Interviewer: Which surface of the target, a polyketide cyclase from Kocuria, does this 84-residue minibinder cover?

Target sequence: MAEDPEKQWQHSDSIDIVVEPEVLYDMVTNPKRIGEWSPICRGGEWKNSGTGKVGDVFTGRNVVGDVEWTTISEVLVADHPREFAWLVAPDLGGVARWSYIIEPTDNGSRLTETWHVLPTGREWLRKNRGEDAPDKRREAARRGIPETLAAIKRVAENEAANGC

Starting binder: GLIEEILKEAKKIMDNFGLLMTDEQVEKFFRKKLGDDQKFEDVDWKELKKAARKESKDEFERSNMLALISFLEEVEKERKKKKQ

The predicted pose of the binder on its target:
């Protein structure tokens, strides 16, 4: 009968990348490089001399057509090289928690990207964005996460192959 | 009225693009600047953008409010195309 109630609030997917965990972590956690794999974010930077530690804040510069805006994210987990997690728009609560989880494999790494709406953000999201907002956001994550993972793989493996 | 219509469209836009604003912030801005008796097609988007630039407290609030106003302007443009 009921779909697992937690499913509507989260999604993840994984990809194998032939790059060592520490190299992959340093790549995917550099805000200046987000534009190399994100469809709308052109890049970002650490605020206030952040270095990627828990509590540090980074920006993302997004562009759609002629419209540009900045997002703000706060680092929640920085367990180098295994996990990096951030909360988009922390002032709104837990409406968009993202993470990269990196596990070593025989040939490199397995990268998992996760999207999650925390309990603190769920009631706010439904009340302020409508009853169908969870499904819309989950569907966006279901499409976007595999594309982002594939782009990260291409960038990481091309760099490793070229030695650059 | 217009305020409710604007807020309805604004919520869709903020959800769709992840803009960094609270409902309170958005509602407060538009209720101060717009009359409920105005028509959507008569909104002065240039003046709203000017107000957002002047009244925003930092770069992040300014960029997100300007983006919201710009996307709302696009909604008006699409409505005018349907009337033609």

Designer: It covers the target's strands around W69 and a helical patch around R129. All structures and binding effects here are computed predictions, not measurements.

Interviewer: In the first round, does F17H/D23L/F71R make it a weaker binder?

Designer: Yes, far weaker in prediction, with no reliable placement. Binder F17 and F71 originally lie against target W69 and nearby valines, while D23 meets target N128. Polar replacements for both phenylalanines probably suit that hydrophobic patch poorly.

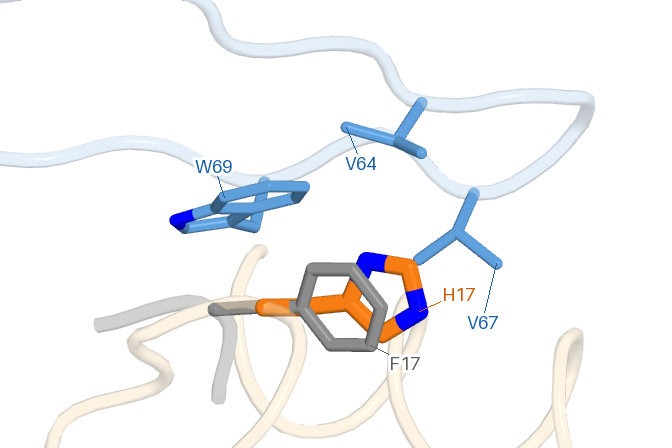
F17H is shown with target V64, V67 and W69, the old side chain gray, the new orange and the target blue. The close-ups each come from a single predicted structure, whose polar contacts are dashed; some don't hold up in repeat predictions, and the text doesn't count them.

Interviewer: Is K11Q/L20I/F60V/A67L worse at binding than the incumbent, our best design so far?

Designer: Yes, it is predicted to be much worse, and its position is uncertain. Binder L20 and F60 normally rest on target I72, and A67 on target W69. Reshaping them together may spoil the fit despite keeping them hydrophobic.

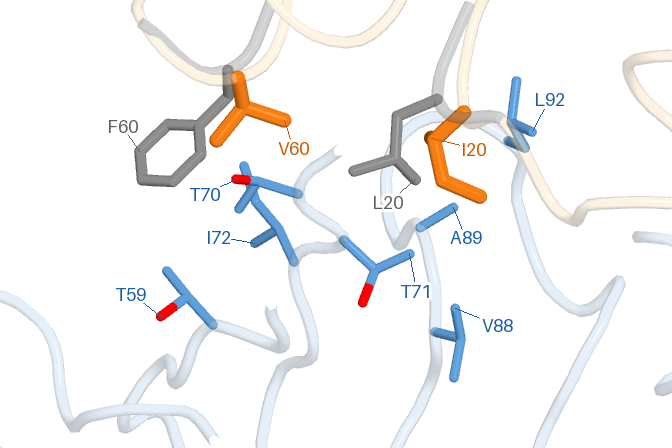
L20I/F60V appears with target T59, T70, I72 and A89.

Interviewer: How does M21L/F60D look for binding?

Designer: Poor; predicted binding deteriorates. Binder L21 gains a backbone hydrogen bond to target R129, but D60 only grazes a surface where phenylalanine covers target K47, T59, T70 and I72. Losing the ring probably outweighs the new bond.

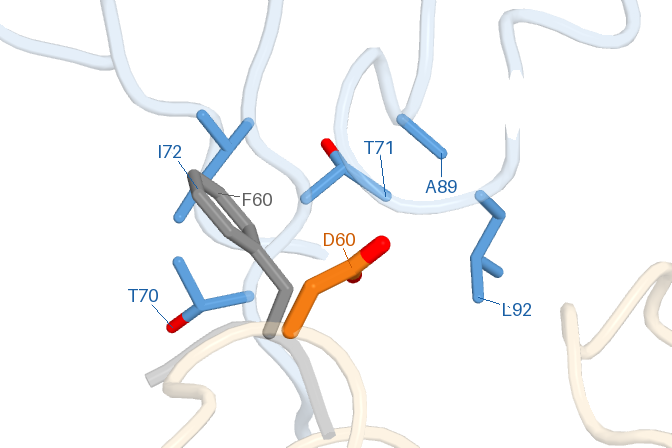
F60D appears with target T70 and I72.

Interviewer: Summarise the binding consequence of D15E/F17Y/G18V/E74Q.

Designer: Greatly reduced predicted binding, without a dependable pose. In the incumbent, D15 forms a salt bridge with target R137, and G18 brushes target W69. A longer acid or a stiffer loop could disturb this arrangement, but neither is isolated.

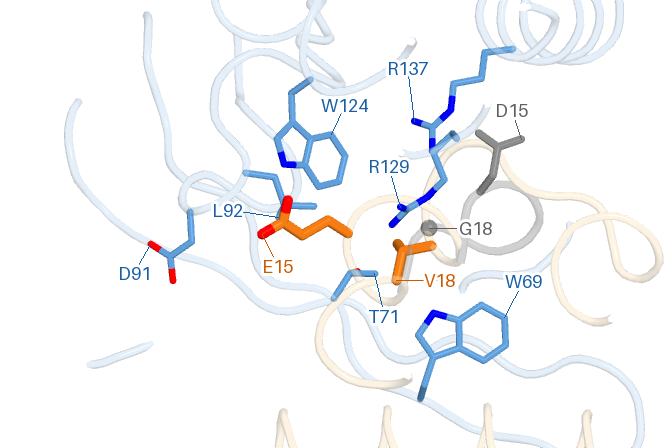
D15E/G18V is drawn with target W69, R129 and R137.

Interviewer: Is F17G/M21L/F71L tolerated without loss of affinity?

Designer: No, expected affinity falls steeply, and no convincing complex emerges. Both binder rings that cover target W69 disappear, again suggesting they matter. Glycine may also destabilise the binder's first helix.

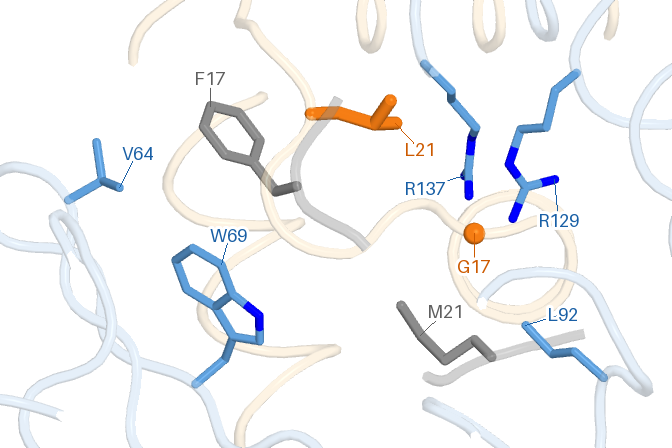
F17G/M21L is drawn with target V64, W69 and R129.

Interviewer: Does F17Y/L19F confer improved recognition?

Designer: No; predicted recognition is about the same, so the starting design stays. Binder Y17 and F19 both preserve packing against target W69. F19 adds a backbone hydrogen bond to target R129, perhaps offset by binder D15 losing its salt bridge to target R137.

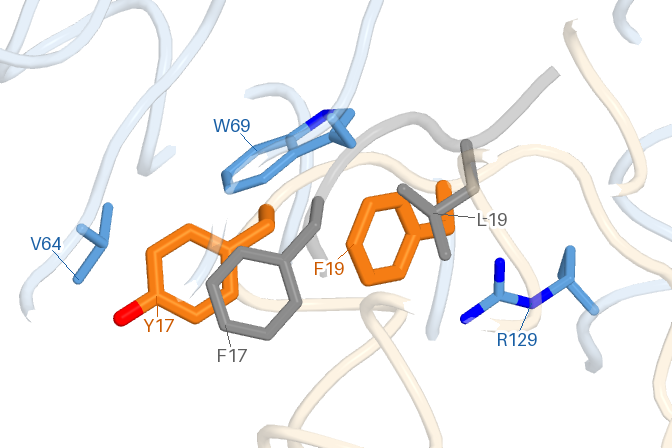
F17Y/L19F appears with target V64, W69 and R129.

Interviewer: Does D23S/F60Y/E61R/K82A weaken binding?

Designer: No, modelled binding strengthens, making this the incumbent. Binder S23 hydrogen-bonds to target N128, where aspartate simply rests against it, and Y60 keeps the phenylalanine's contacts. Binder R61 edges toward target D91, plausibly a better charge match, although binder D58 also nears that acid. Position 82 stays off the interface. The credit cannot be divided.

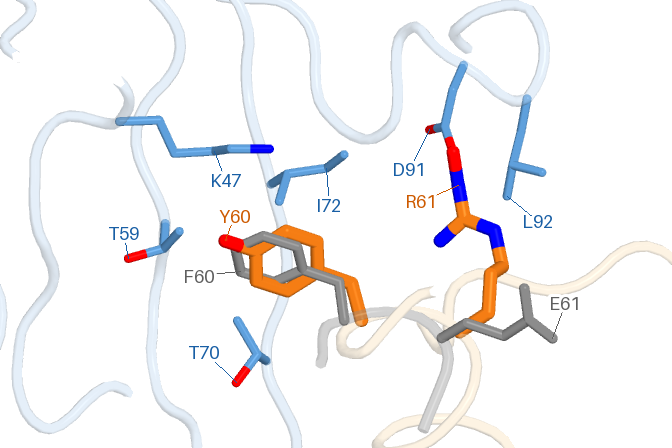
F60Y/E61R appears with target K47, T59, I72 and D91.

Interviewer: Is L19V/L20F worse at binding than this incumbent?

Designer: Yes, far worse by prediction, with no settled placement. Binder L19 otherwise touches target W69, and L20 nestles against target T71, A89 and L92. The loop may not accommodate a shorter, branched valine beside a bulky ring.

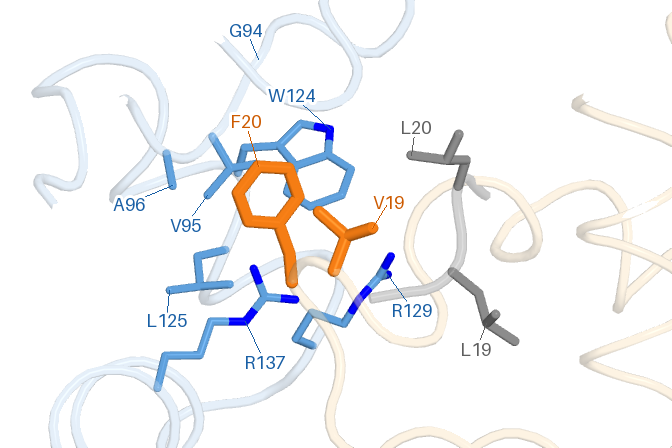
L19V/L20F is shown with target V95, W124 and R129.

Interviewer: How does L20N/R61E/N64I look?

Designer: Very poor; computed binding drops sharply and the pose is unresolved. Isoleucine lacks the amide with which binder N64 bonds to the backbone of target T70. The variant also returns an acid near target D91 and replaces binder L20's hydrophobic side chain, so several causes are possible.

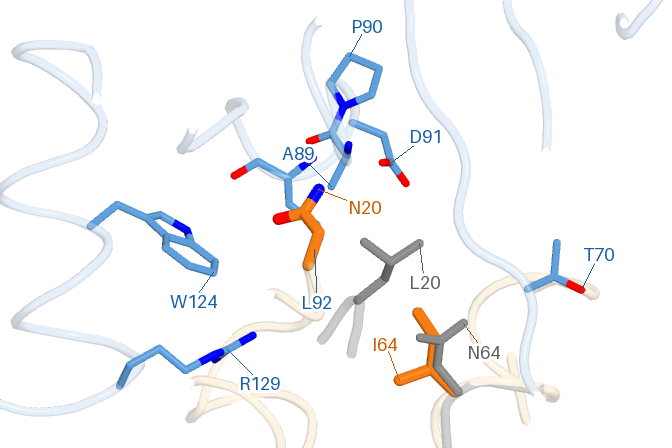
L20N/N64I is shown with target T70, A89 and L92.

Interviewer: Summarise what M14W/F17D/L20H/Q25I does to binding.

Designer: It is much reduced in prediction, leaving no trustworthy contacts. Aspartate seems a poor replacement for binder F17 against target V64 and W69, and tryptophan may crowd the spot where binder M14 meets target R129.

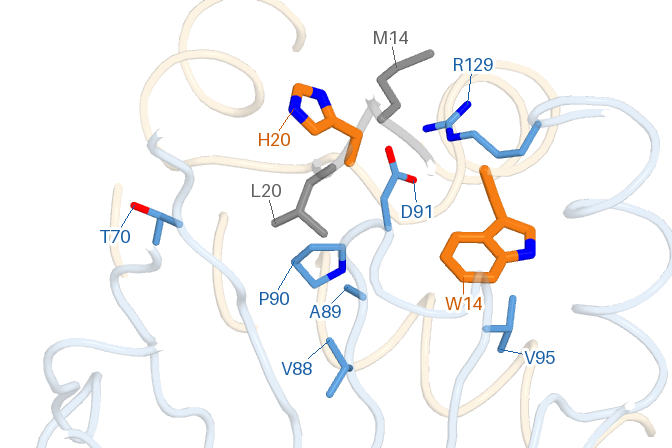
M14W/L20H is drawn with target V88, A89 and R129.

Interviewer: Is L20Q/T22P tolerated without loss of affinity?

Designer: Yes, and predicted affinity even improves, so both substitutions carry forward. Binder Q20 still lies against target T71 and A89 and adds a hydrogen bond to the backbone of target I72. Position 22 trades target W124 for L92, and proline may steady the loop. Either or both could help.

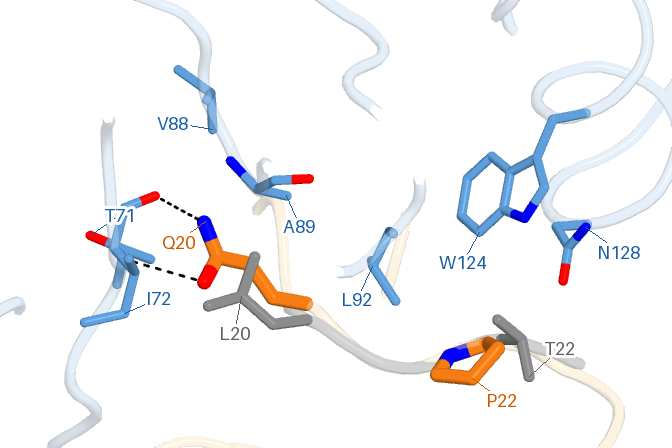
L20Q/T22P is drawn with target T71, I72, A89 and L92.

Interviewer: Does M14Y/F17W/F71T improve recognition?

Designer: No, modelled recognition worsens greatly, with no credible docking. The incumbent's F71 spans target V64, V67 and W69, which threonine probably cannot do. Tryptophan at binder position 17 is still aromatic but may be too large.

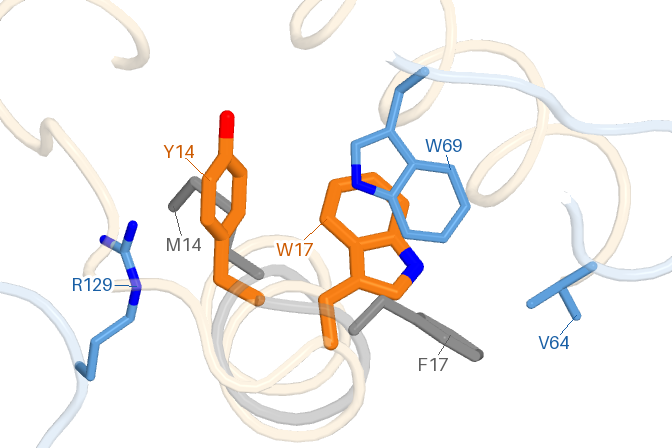
M14Y/F17W appears with target V64, W69 and R129.

Interviewer: Does L2F/G18E/M21L make a weaker binder?

Designer: No, a stronger one in prediction, and it becomes the incumbent. Binder E18 now leans on target R137, an acid beside a base. L21 keeps the backbone bond to target R129 that methionine already makes, binder F2 has no lasting contact, and binder S23 loses a bond to target N128's backbone. G18E is a plausible contributor, though not isolated.

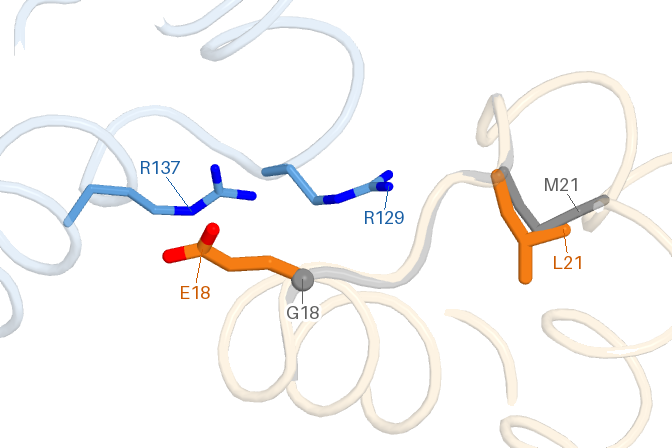
G18E/M21L appears with target R129 and R137.

Interviewer: Is M14D/F17W/L21Q/S63R worse at binding than the incumbent?

Designer: Yes, it is expected to be far worse, and cannot be placed reliably. The binder's small S63 fits against target W69 and bonds to target T70's backbone, where arginine may not fit. Replacing binder M14 and F17 could also disrupt packing.

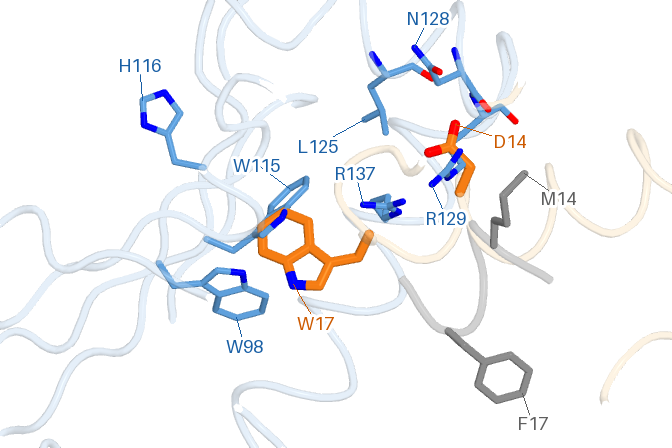
M14D/F17W is shown with target N128, R129 and R137.

Interviewer: How does K11A/M14L/L21K/P22K look for binding?

Designer: Poor; predicted binding deteriorates severely, with no clear pose. The lysines replace binder residues that contact target R129 and L92. Repulsion from that arginine or loss of proline's rigidity might be responsible.

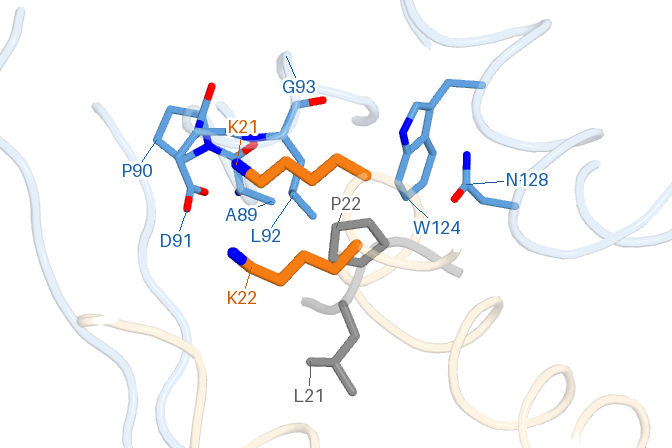
L21K/P22K is shown with target D91, L92 and N128.

Interviewer: Summarise the binding consequence of E18A/Q20H/A67E/F71Y.

Designer: Heavily reduced computed binding, and an uncertain complex. The binder gives up side chains that engage target R137 and I72. Replacing its A67 also puts a larger, charged group where a methyl meets target W69, probably an awkward match.

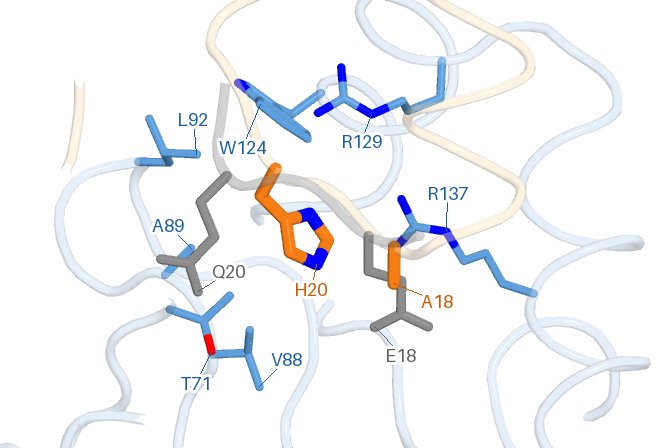
E18A/Q20H is drawn with target T71, A89 and R137.

Interviewer: Is D15S/R61F/S63G tolerated without loss of affinity?

Designer: No, much of the predicted affinity is lost. Binder position 15 loses salt bridges to target K136 and R137, position 61 its bridge to target D91, and position 63 its bond to target T70's backbone. New contacts, including a salt bridge from binder E18 to target R137, apparently cannot compensate.

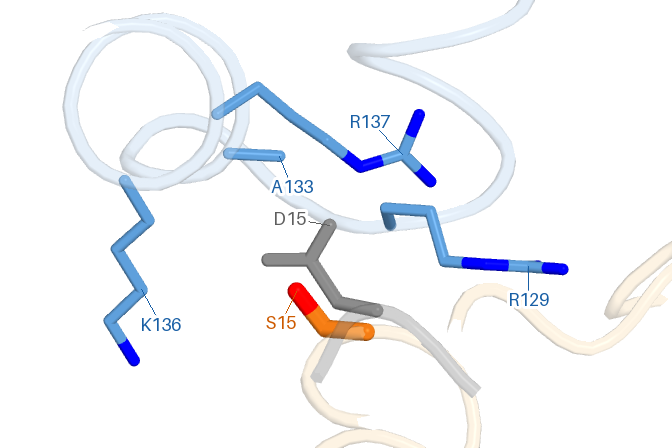
D15S is drawn with target R129, A133, K136 and R137.

Interviewer: Which design is best overall?

Designer: The one from round thirteen, carrying L2F/G18E/L20Q/M21L/T22P/D23S/F60Y/E61R/K82A. It is predicted to bind far better than the start, with a confidently modelled interface.

Its sequence: GFIEEILKEAKKIMDNFELQLPSEQVEKFFRKKLGDDQKFEDVDWKELKKAARKESKDEYRRSNMLALISFLEEVEKERKKAKQ

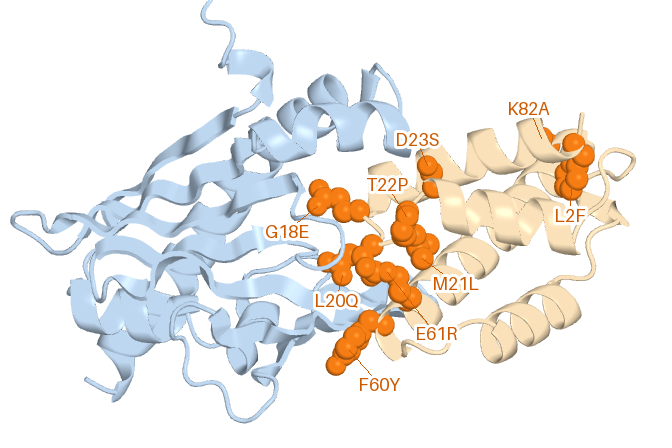
The final complex shows the target in pale blue and the binder in pale orange, with side chains changed from the start as orange spheres.

Interviewer: What does this target want from a binder?

Designer: The predictions favor aromatic cover on the target's strands: binder F17 and F71 over target V64, V67 and W69, and phenylalanine or tyrosine at binder position 60. Nearby, they favor a small A67 on the binder, with S63 and N64 bonding to target T70's backbone.

In the binder's loop, they favor Q20 reaching target I72's backbone, P22 against target L92, and backbone bonds from positions 19 and 21 to target R129. Just beyond it, binder S23 bonds to target N128. Charges are best matched, with binder D15 and E18 facing the basic patch around target R137, and binder R61 facing target D91.

They disfavor stripping away the aromatic rings, putting bulky charges at binder positions 63 or 67, adding lysines at 21 and 22, and removing the salt bridges. Since every round combines substitutions, each preference for a single position remains an inference.